The binder covers a patch of glutathione S-transferase, from a bacterium of the Terrabacteria group, where helices meet loops. Charged side chains lie there beside a nonpolar stretch of alanine, glycine, proline and phenylalanine.

Target sequence: MTDHIVHLTERSLWEEARARGTYEISTRGRTLQEEGFIHCSTRAQLPGTAARFFAGLDDLVVLVIDPDRLGVPLKWEAPKPGAEEFPHIYGPLAVDAVVEVEEWGVTPR

Starting design, a helical minibinder of 94 residues: MRREVRIMLRGARRFRRNPRLLEEFRREAREEFERRGLRYYVDMALNILDSLVRLNDEEAAELFETVLSYLDENDLEFMREFLEFLMEFMRRNR

The two are predicted to dock like this:
Amino acid sequence: MTDHIVHLTERSLWEEARARGTYEISTRGRTLQEEGFIHCSTRAQLPGTAARFFAGLDDLVVLVIDPDRLGVPLKWEAPKPGAEEFPHIYGPLAVDAVVEVEEWGVTPR
Amino acid sequence: MRREVRIMLRGARRFRRNPRLLEEFRREAREEFERRGLRYYVDMALNILDSLVRLNDEEAAELFETVLSYLDENDLEFMREFLEFLMEFMRRNR
């Protein structure tokens, strides 16, 4: 059983990455270069991520990522001691590590 | 209406009518909170504010109430400090 991690992003950013071969956005408003890693989530964490960082945005997709295909470090880190840990990908995400792309089912306002 | 919602809506209304003031606030907030090691939290709060500025008061209130329901104690502690910073900023600028 593979424990996939997920990444919420705008469809246009994913489509640009597919053409390029690598995905290099950390989260809304921040590149990998600016942040140093790509913010990811478990599926259970995704609604909270959407509410905190993506509220009100349209046309979002969920990248389903196989950690075994990453080729760069994956670290589980919290924004503050005692807070919930989130998966962080320390480097460019090869598009081949994305095994599925799903529509984000929350209708944005 | 929760106090956090009232304060945030006041800010959103002000910035909806003055986008340059929003840019100045964003810069000041990042400067203050990133210096203190709170980049995650200020990014969260500013992204929420950016979304609210695009909505009318009723929609913004509804969205922000929903967002607050997802915030844990650490998020809420920061949000309250952020809102104090926002109130002071608005006071200095009118």
């Amino acid at each position: 059983m593979t424990d996939h991690i997920v990444h919420l992003t705008e469809r246009s950013l994913w489509e640009e990455a597919r053409a390029r071969g690598t995905y290099e956005i950390s989260t809304r408003g921040r590149t990998l270069q600016e942040e140093g890693f790509i913010h990811c989530s478990t599926r259970a964490q995704l609604p909270g991520t959407a509410a905190r960082f993506f509220a009100g945005l349209d046309d979002l997709v969920v990248l389903v990522i196989d950690p075994d295909r990453l080729g760069v470090p994956l670290k589980w880190e919290a924004p503050k001691p005692g807070a919930e840990e989130f998966p962080h990908i320390y480097g460019p995400l090869a598009v081949d590590a994305v095994v599925e792309v799903e529509e984000w089912g929350v209708t944005p306002r | 209406m929760r106090r956090e919602v009232r304060i945030m809506l006041r800010g959103a209304r002000r910035f909806r009518r003055n986008p340059r003031l929003l840019e100045e606030f964003r810069r000041e907030a990042r400067e203050e909170f990133e210096r203190r090691g709170l980049r995650y939290y200020v990014d969260m709060a500013l992204n929420i504010l950016d979304s609210l500025v695009r909505l009318n008061d009723e929609e913004a209130a509804e969205l922000f109430e929903t967002v607050l329901s997802y915030l844990d104690e650490n998020d809420l502690e920061f949000m309250r400090e952020f809102l104090e910073f926002l109130m002071e900023f608005m006071r200095r600028n009118r």

The target's loops supply R28, R30, A55, P79 and K80, and its helices supply E35, P47, G48, A51, R52 and F53. All structures and outcomes here come from a structural model, so they are plausible predictions that no experiment has checked. Each round makes substitutions in the baseline, the best design so far, and they carry forward only if the variant ranks higher.

## Round 1: D75G

Q: Binder D75, in helix 5, forms a salt bridge with target R52. What does D75G do?

A: The variant ranks far lower, and the model cannot place it reliably. Glycine removes the charge and tends to loosen helices, either of which could explain this.

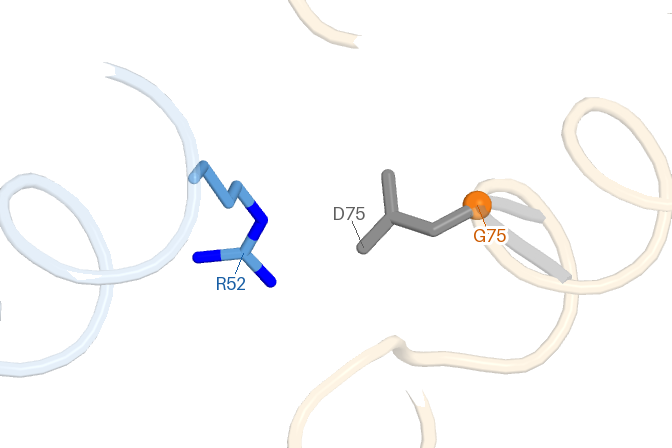
D75G near target R52, overlaid on the earlier pose, with the old side chain gray, the new residue orange and the target blue. These views use one predicted model apiece and draw its polar contacts as dashes; the description keeps to bonds found in a majority of the models.

## Round 2: N47W and N74Q

Q: Binder N47, in helix 3, rests against target R28, while N74, in helix 5, hydrogen-bonds to target K80. How do N47W and N74Q fare?

A: They are predicted to impair binding. W47 reaches target T27, R30 and F53 and bonds to the R28 backbone, but Q74 touches K80 without a hydrogen bond. Binder E34 also loses its salt bridge to target R30. These polar losses may outweigh the added packing.

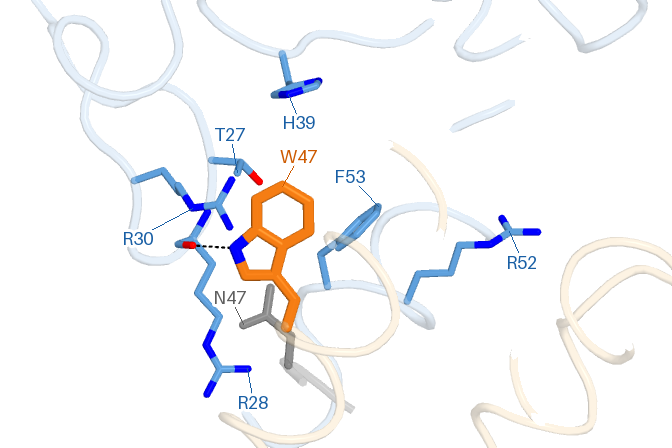
N47W among target T27, R28, R30, H39, R52 and F53.

## Round 3: N47Q

Q: What if N47Q alone lengthens the binder's amide beside target R28?

A: The design comes out behind in the prediction. Q47 bonds to the R28 backbone, but binder E34 loses its bridge to target R30, and binder Y70 its backbone bond to target R52. The extra methylene may nudge the binder out of register.

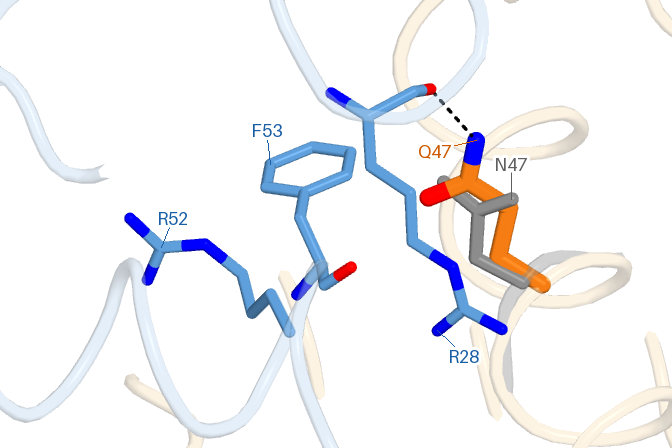
N47Q with target R28, R52 and F53.

## Round 4: Y41F and L71V

Q: Binder Y41, in helix 3, lies against target K80, and loop residue L71 against target R52. What follows from Y41F and L71V?

A: Predicted binding is much weaker, with no dependable pose. The missing hydroxyl or the shorter, branched valine could be responsible.

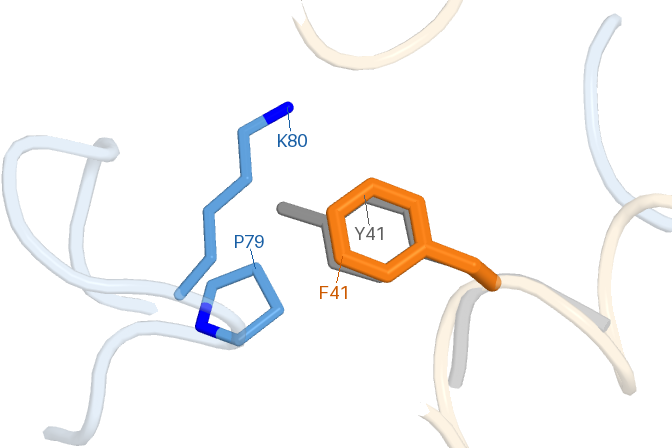
Y41F beside target P79 and K80.

## Round 5: L63Y and V67L

Q: In binder helix 4, L63 sits on target A55, and V67 grazes target A51 and A55. How do L63Y and V67L compare?

A: They are far inferior by the score, and the binder's placement becomes uncertain. Both side chains grow, perhaps crowding a close approach to the alanines.

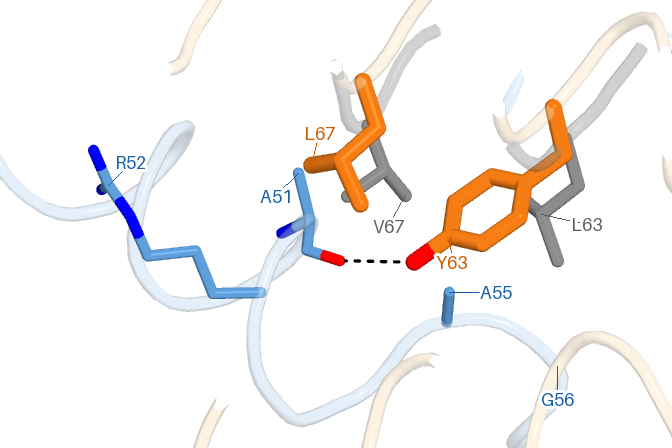
L63Y and V67L facing target A51, R52, A55 and G56.

## Round 6: Y40I

Q: Binder Y40, in helix 3, nestles against target F53 and P79. What happens with Y40I?

A: This single substitution is predicted to impair binding severely, leaving no trustworthy pose. Aromatic rings stack well on phenylalanine and proline, and isoleucine probably cannot replace that flat face.

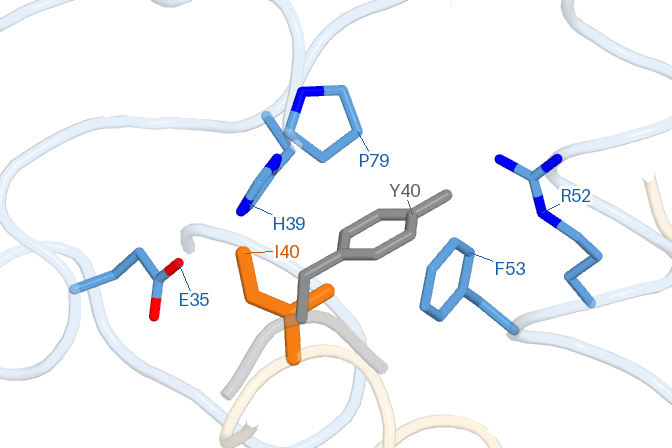
Y40I among target E35, H39, R52, F53 and P79.

## Round 7: M44W and S51Y

Q: In binder helix 3, M44 contacts target R52 and F53, and S51 hydrogen-bonds to target R28 and the A55 backbone. Where do M44W and S51Y rank?

A: They rank far lower, without a reliable pose. Large rings may not fit where a flexible chain and a small hydroxyl sit, though neither is tested alone.

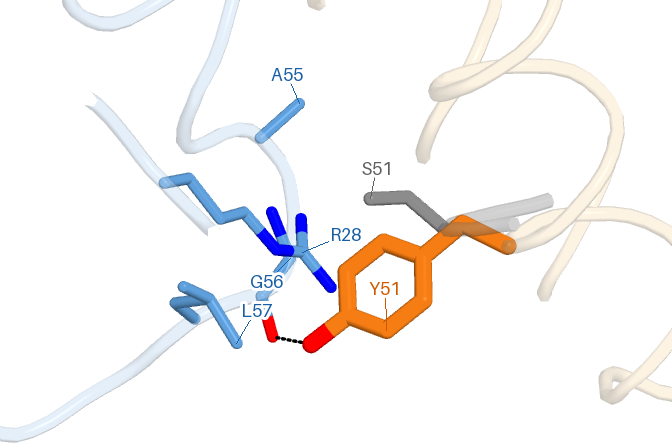
S51Y near target R28, A55, G56 and L57.

## Round 8: N74D

Q: Binder N74 lies against target K80 and hydrogen-bonds to it. What does a negative charge, N74D, bring?

A: The ranking is essentially unchanged, and the baseline keeps N74. D74 only brushes K80, suggesting that the original bond contributes little. Nearby opposite charges do not guarantee a salt bridge.

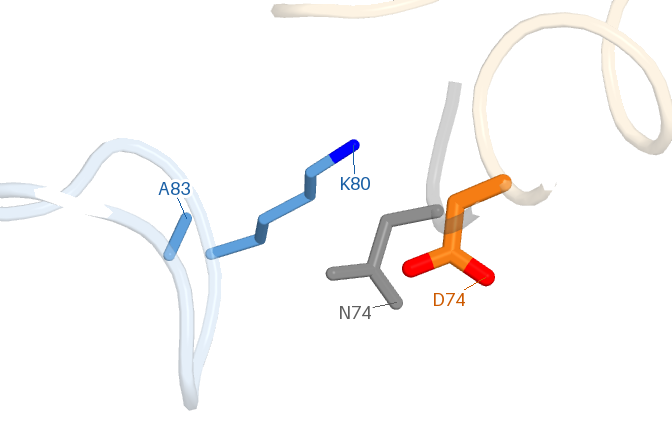
N74D with target K80 and A83.

## Round 9: R54E and E62R

Q: Binder R54, in helix 3, sits near the likewise positive target R28, while E62, in helix 4, has no stable target contact. What do R54E and E62R do?

A: The pair ranks higher and enters the baseline. Neither new residue holds a lasting contact, though binder Y41 now also meets target P79. Relief of repulsion from R28 is a plausible cause, but E62R may contribute.

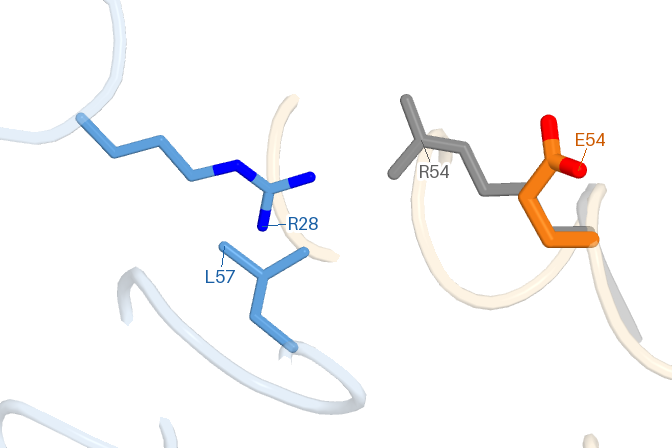
R54E near target R28 and L57.

## Round 10: Y70F and L71F

Q: Binder Y70, in helix 4, covers target P47 and A51 and bonds through its backbone to target R52, which binder L71 now only skims. What comes of Y70F and L71F?

A: The design is predicted to bind much more tightly and becomes the baseline. F70 keeps those contacts and adds target G48, while F71 still only skims R52. A ring without a hydroxyl may suit this nonpolar patch, but the contacts hardly explain so large a gain.

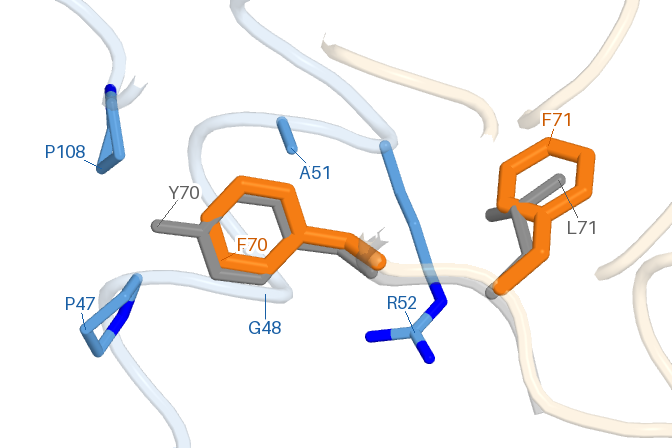
Y70F and L71F with target P47, G48, A51, R52 and P108.

## Round 11: I48T and V67M

Q: Binder I48, in helix 3, lightly touches target A51 and R52, and V67 now rests on A51. How do I48T and V67M perform?

A: They come out far behind in the prediction. T48 only grazes R52, and M67 shifts to target A55. Losing nonpolar cover over A51 may matter, as may threonine's weaker fit within a helix.

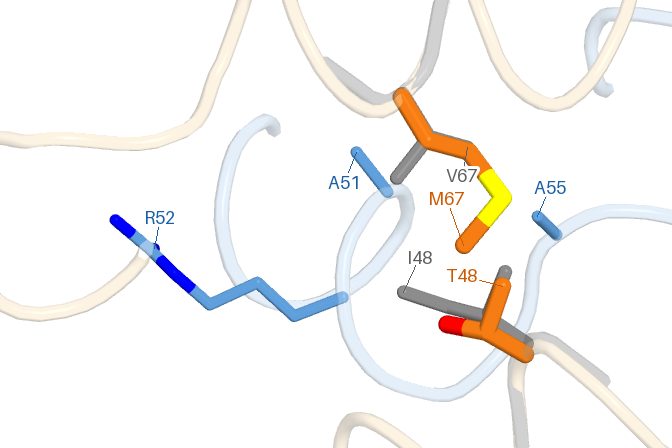
V67M and I48T by target A51, R52 and A55.

## Round 12: M44F and F71L

Q: Binder M44 leans on target R52 and F53, and F71 just reaches R52. What is the effect of M44F with the reversion F71L?

A: The variant is far inferior by the score and cannot be placed with confidence. As in round 7, a rigid ring at 44 may fit poorly, but undoing part of round 10 could also cost.

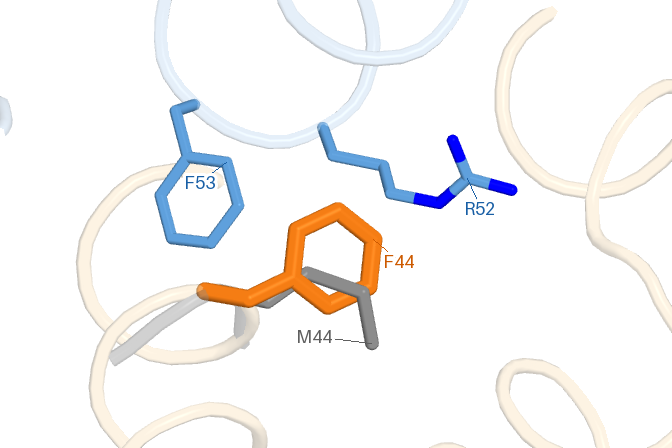
M44F near target R52 and F53, overlaid on the earlier pose.

## Round 13: Y41H and L63K

Q: Binder Y41 contacts target P79 and K80, and L63 contacts target A55. What do Y41H and L63K change?

A: They are predicted to impair binding. The binder adopts a different pose, in which neither new residue steadily meets the target. The more polar side chains probably give up useful packing.

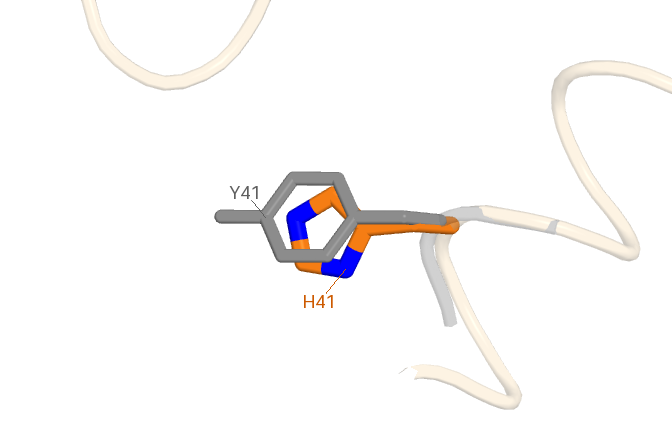
Y41H, with the earlier binder overlaid on the variant's pose.

## Round 14: N47I and T66D

Q: Binder N47 now touches target R28 and F53 and shares backbone-mediated hydrogen bonds with R28. Binder T66, in helix 4, grazes target P108 and R109. What about N47I and T66D?

A: This design ranks lower. I47 keeps the packing but loses the bonds, and D66 holds no contact. Losing the amide is a likely cost, although aspartate may also unsettle helix 4.

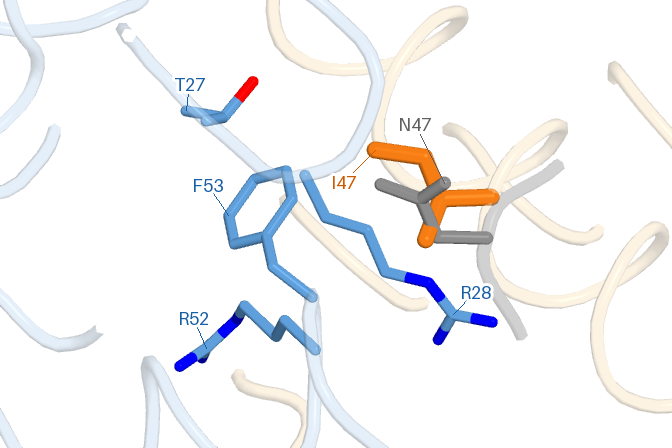
N47I among target T27, R28, R52 and F53.

## Round 15: Y40L and Y41Q

Q: Binder Y40 now meets target H39, F53 and P79, while Y41 meets P79 and K80. How do Y40L and Y41Q fare?

A: Modelled binding is far weaker, and no convincing pose emerges. This agrees with the ring preference inferred in round 6, though Y41Q may share the cost.

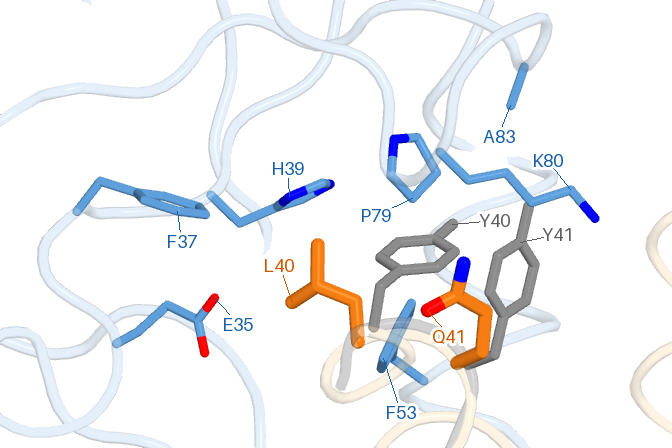
Y40L and Y41Q near target H39, F53, P79 and K80, overlaid on the earlier pose.

## Round 16: S51Y and D75E

Q: Binder S51 bonds to target R28 and A55, and D75 pairs with target R52. What results from S51Y with D75E?

A: The variant falls far behind in the prediction, with its position unresolved. S51Y is shared with round 7, which makes its bulk suspect, but the longer glutamate could also misplace the charge.

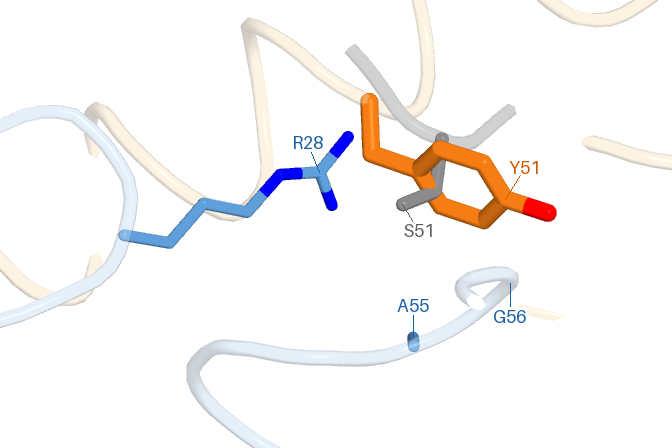
S51Y beside target R28, A55 and G56.

## Round 17: L63F

Q: Binder L63 rests on target A55. What does L63F do alone?

A: It ranks much lower. F63 still contacts A55, but binder N47 loses its bonds to target R28, and binder Y40 leaves target H39. The ring may act as a wedge, disturbing distant contacts.

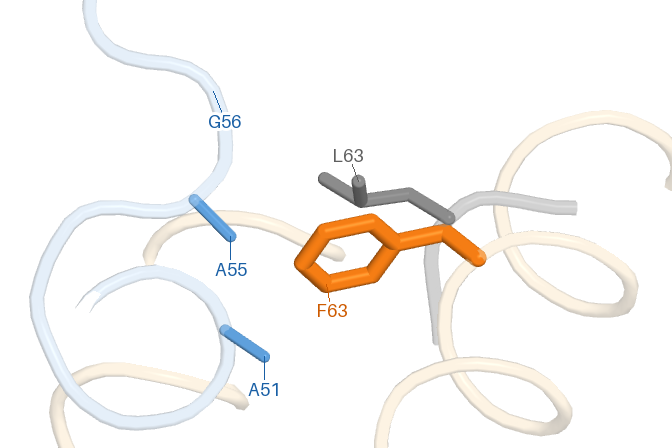
L63F facing target A51, A55 and G56.

## Round 18: D43Q

Q: Binder D43, in helix 3, forms a salt bridge with target R30 and lies near the negative target E35. What happens with D43Q?

A: It is predicted to improve binding and joins the baseline. Q43 hydrogen-bonds to target R30 and the R28 backbone, and lies against target R30 and F53. Binder N47 gains a bond to the F53 backbone, though binder R39 loses one to target E34. A longer, neutral amide probably escapes repulsion from E35 while reaching new partners.

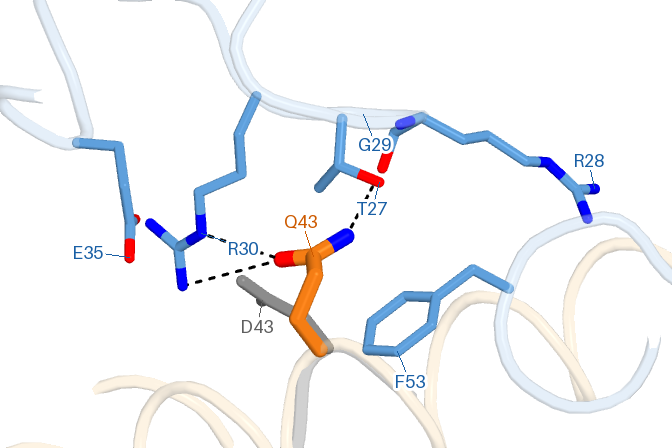
D43Q among target R28, R30, E35 and F53.

## Round 19: Q43N and E77Y

Q: Binder Q43 engages target R28, R30 and F53, and E77, in helix 5, forms a salt bridge with target K80. How do Q43N and E77Y compare?

A: They are inferior by the score. N43 bonds to target E35 instead, Y77 makes no stable contact, and binder N47 loses its bond to F53. Both the shorter reach and the lost bridge may contribute.

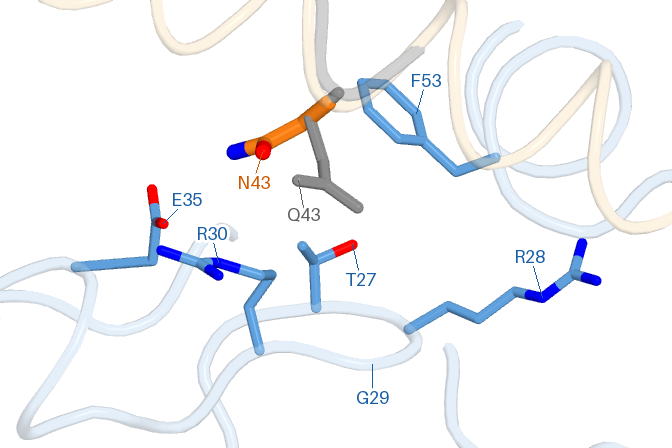
Q43N among target R28, R30, E35 and F53.

## The resulting design

The best design carries D43Q, R54E, E62R, Y70F and L71F. It ranks far higher than the start, with a confidently predicted interface.

Its sequence: MRREVRIMLRGARRFRRNPRLLEEFRREAREEFERRGLRYYVQMALNILDSLVELNDEEAARLFETVLSFFDENDLEFMREFLEFLMEFMRRNR

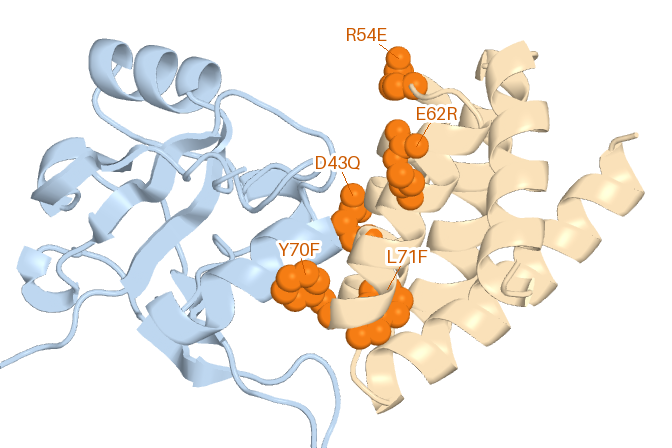
The final complex, with the target pale blue, the binder pale orange and the substituted side chains as orange spheres.

## What this target wants

The predictions favor a binder whose helix 3 surrounds target F53 and hydrogen-bonds to the loop bearing target R28 and R30. Single substitutions support an aromatic Y40, a long neutral amide in Q43 and a shorter one in N47. Paired substitutions suggest, less firmly, keeping Y41, a flexible M44 and a small polar S51, and avoiding positive charge at binder position 54.

In helix 4, the predictions favor modest aliphatic side chains, L63 and V67, against target A55 and A51, and F70 over target P47 and A51, together with F71 in the following loop. In helix 5, they favor an acidic D75 facing target R52 and possibly E77 facing target K80, while position 74 accepts asparagine or aspartate.

The main things to avoid are an aliphatic residue at binder position 40, glycine at 75, and a ring at 63 or, probably, at 44 or 51.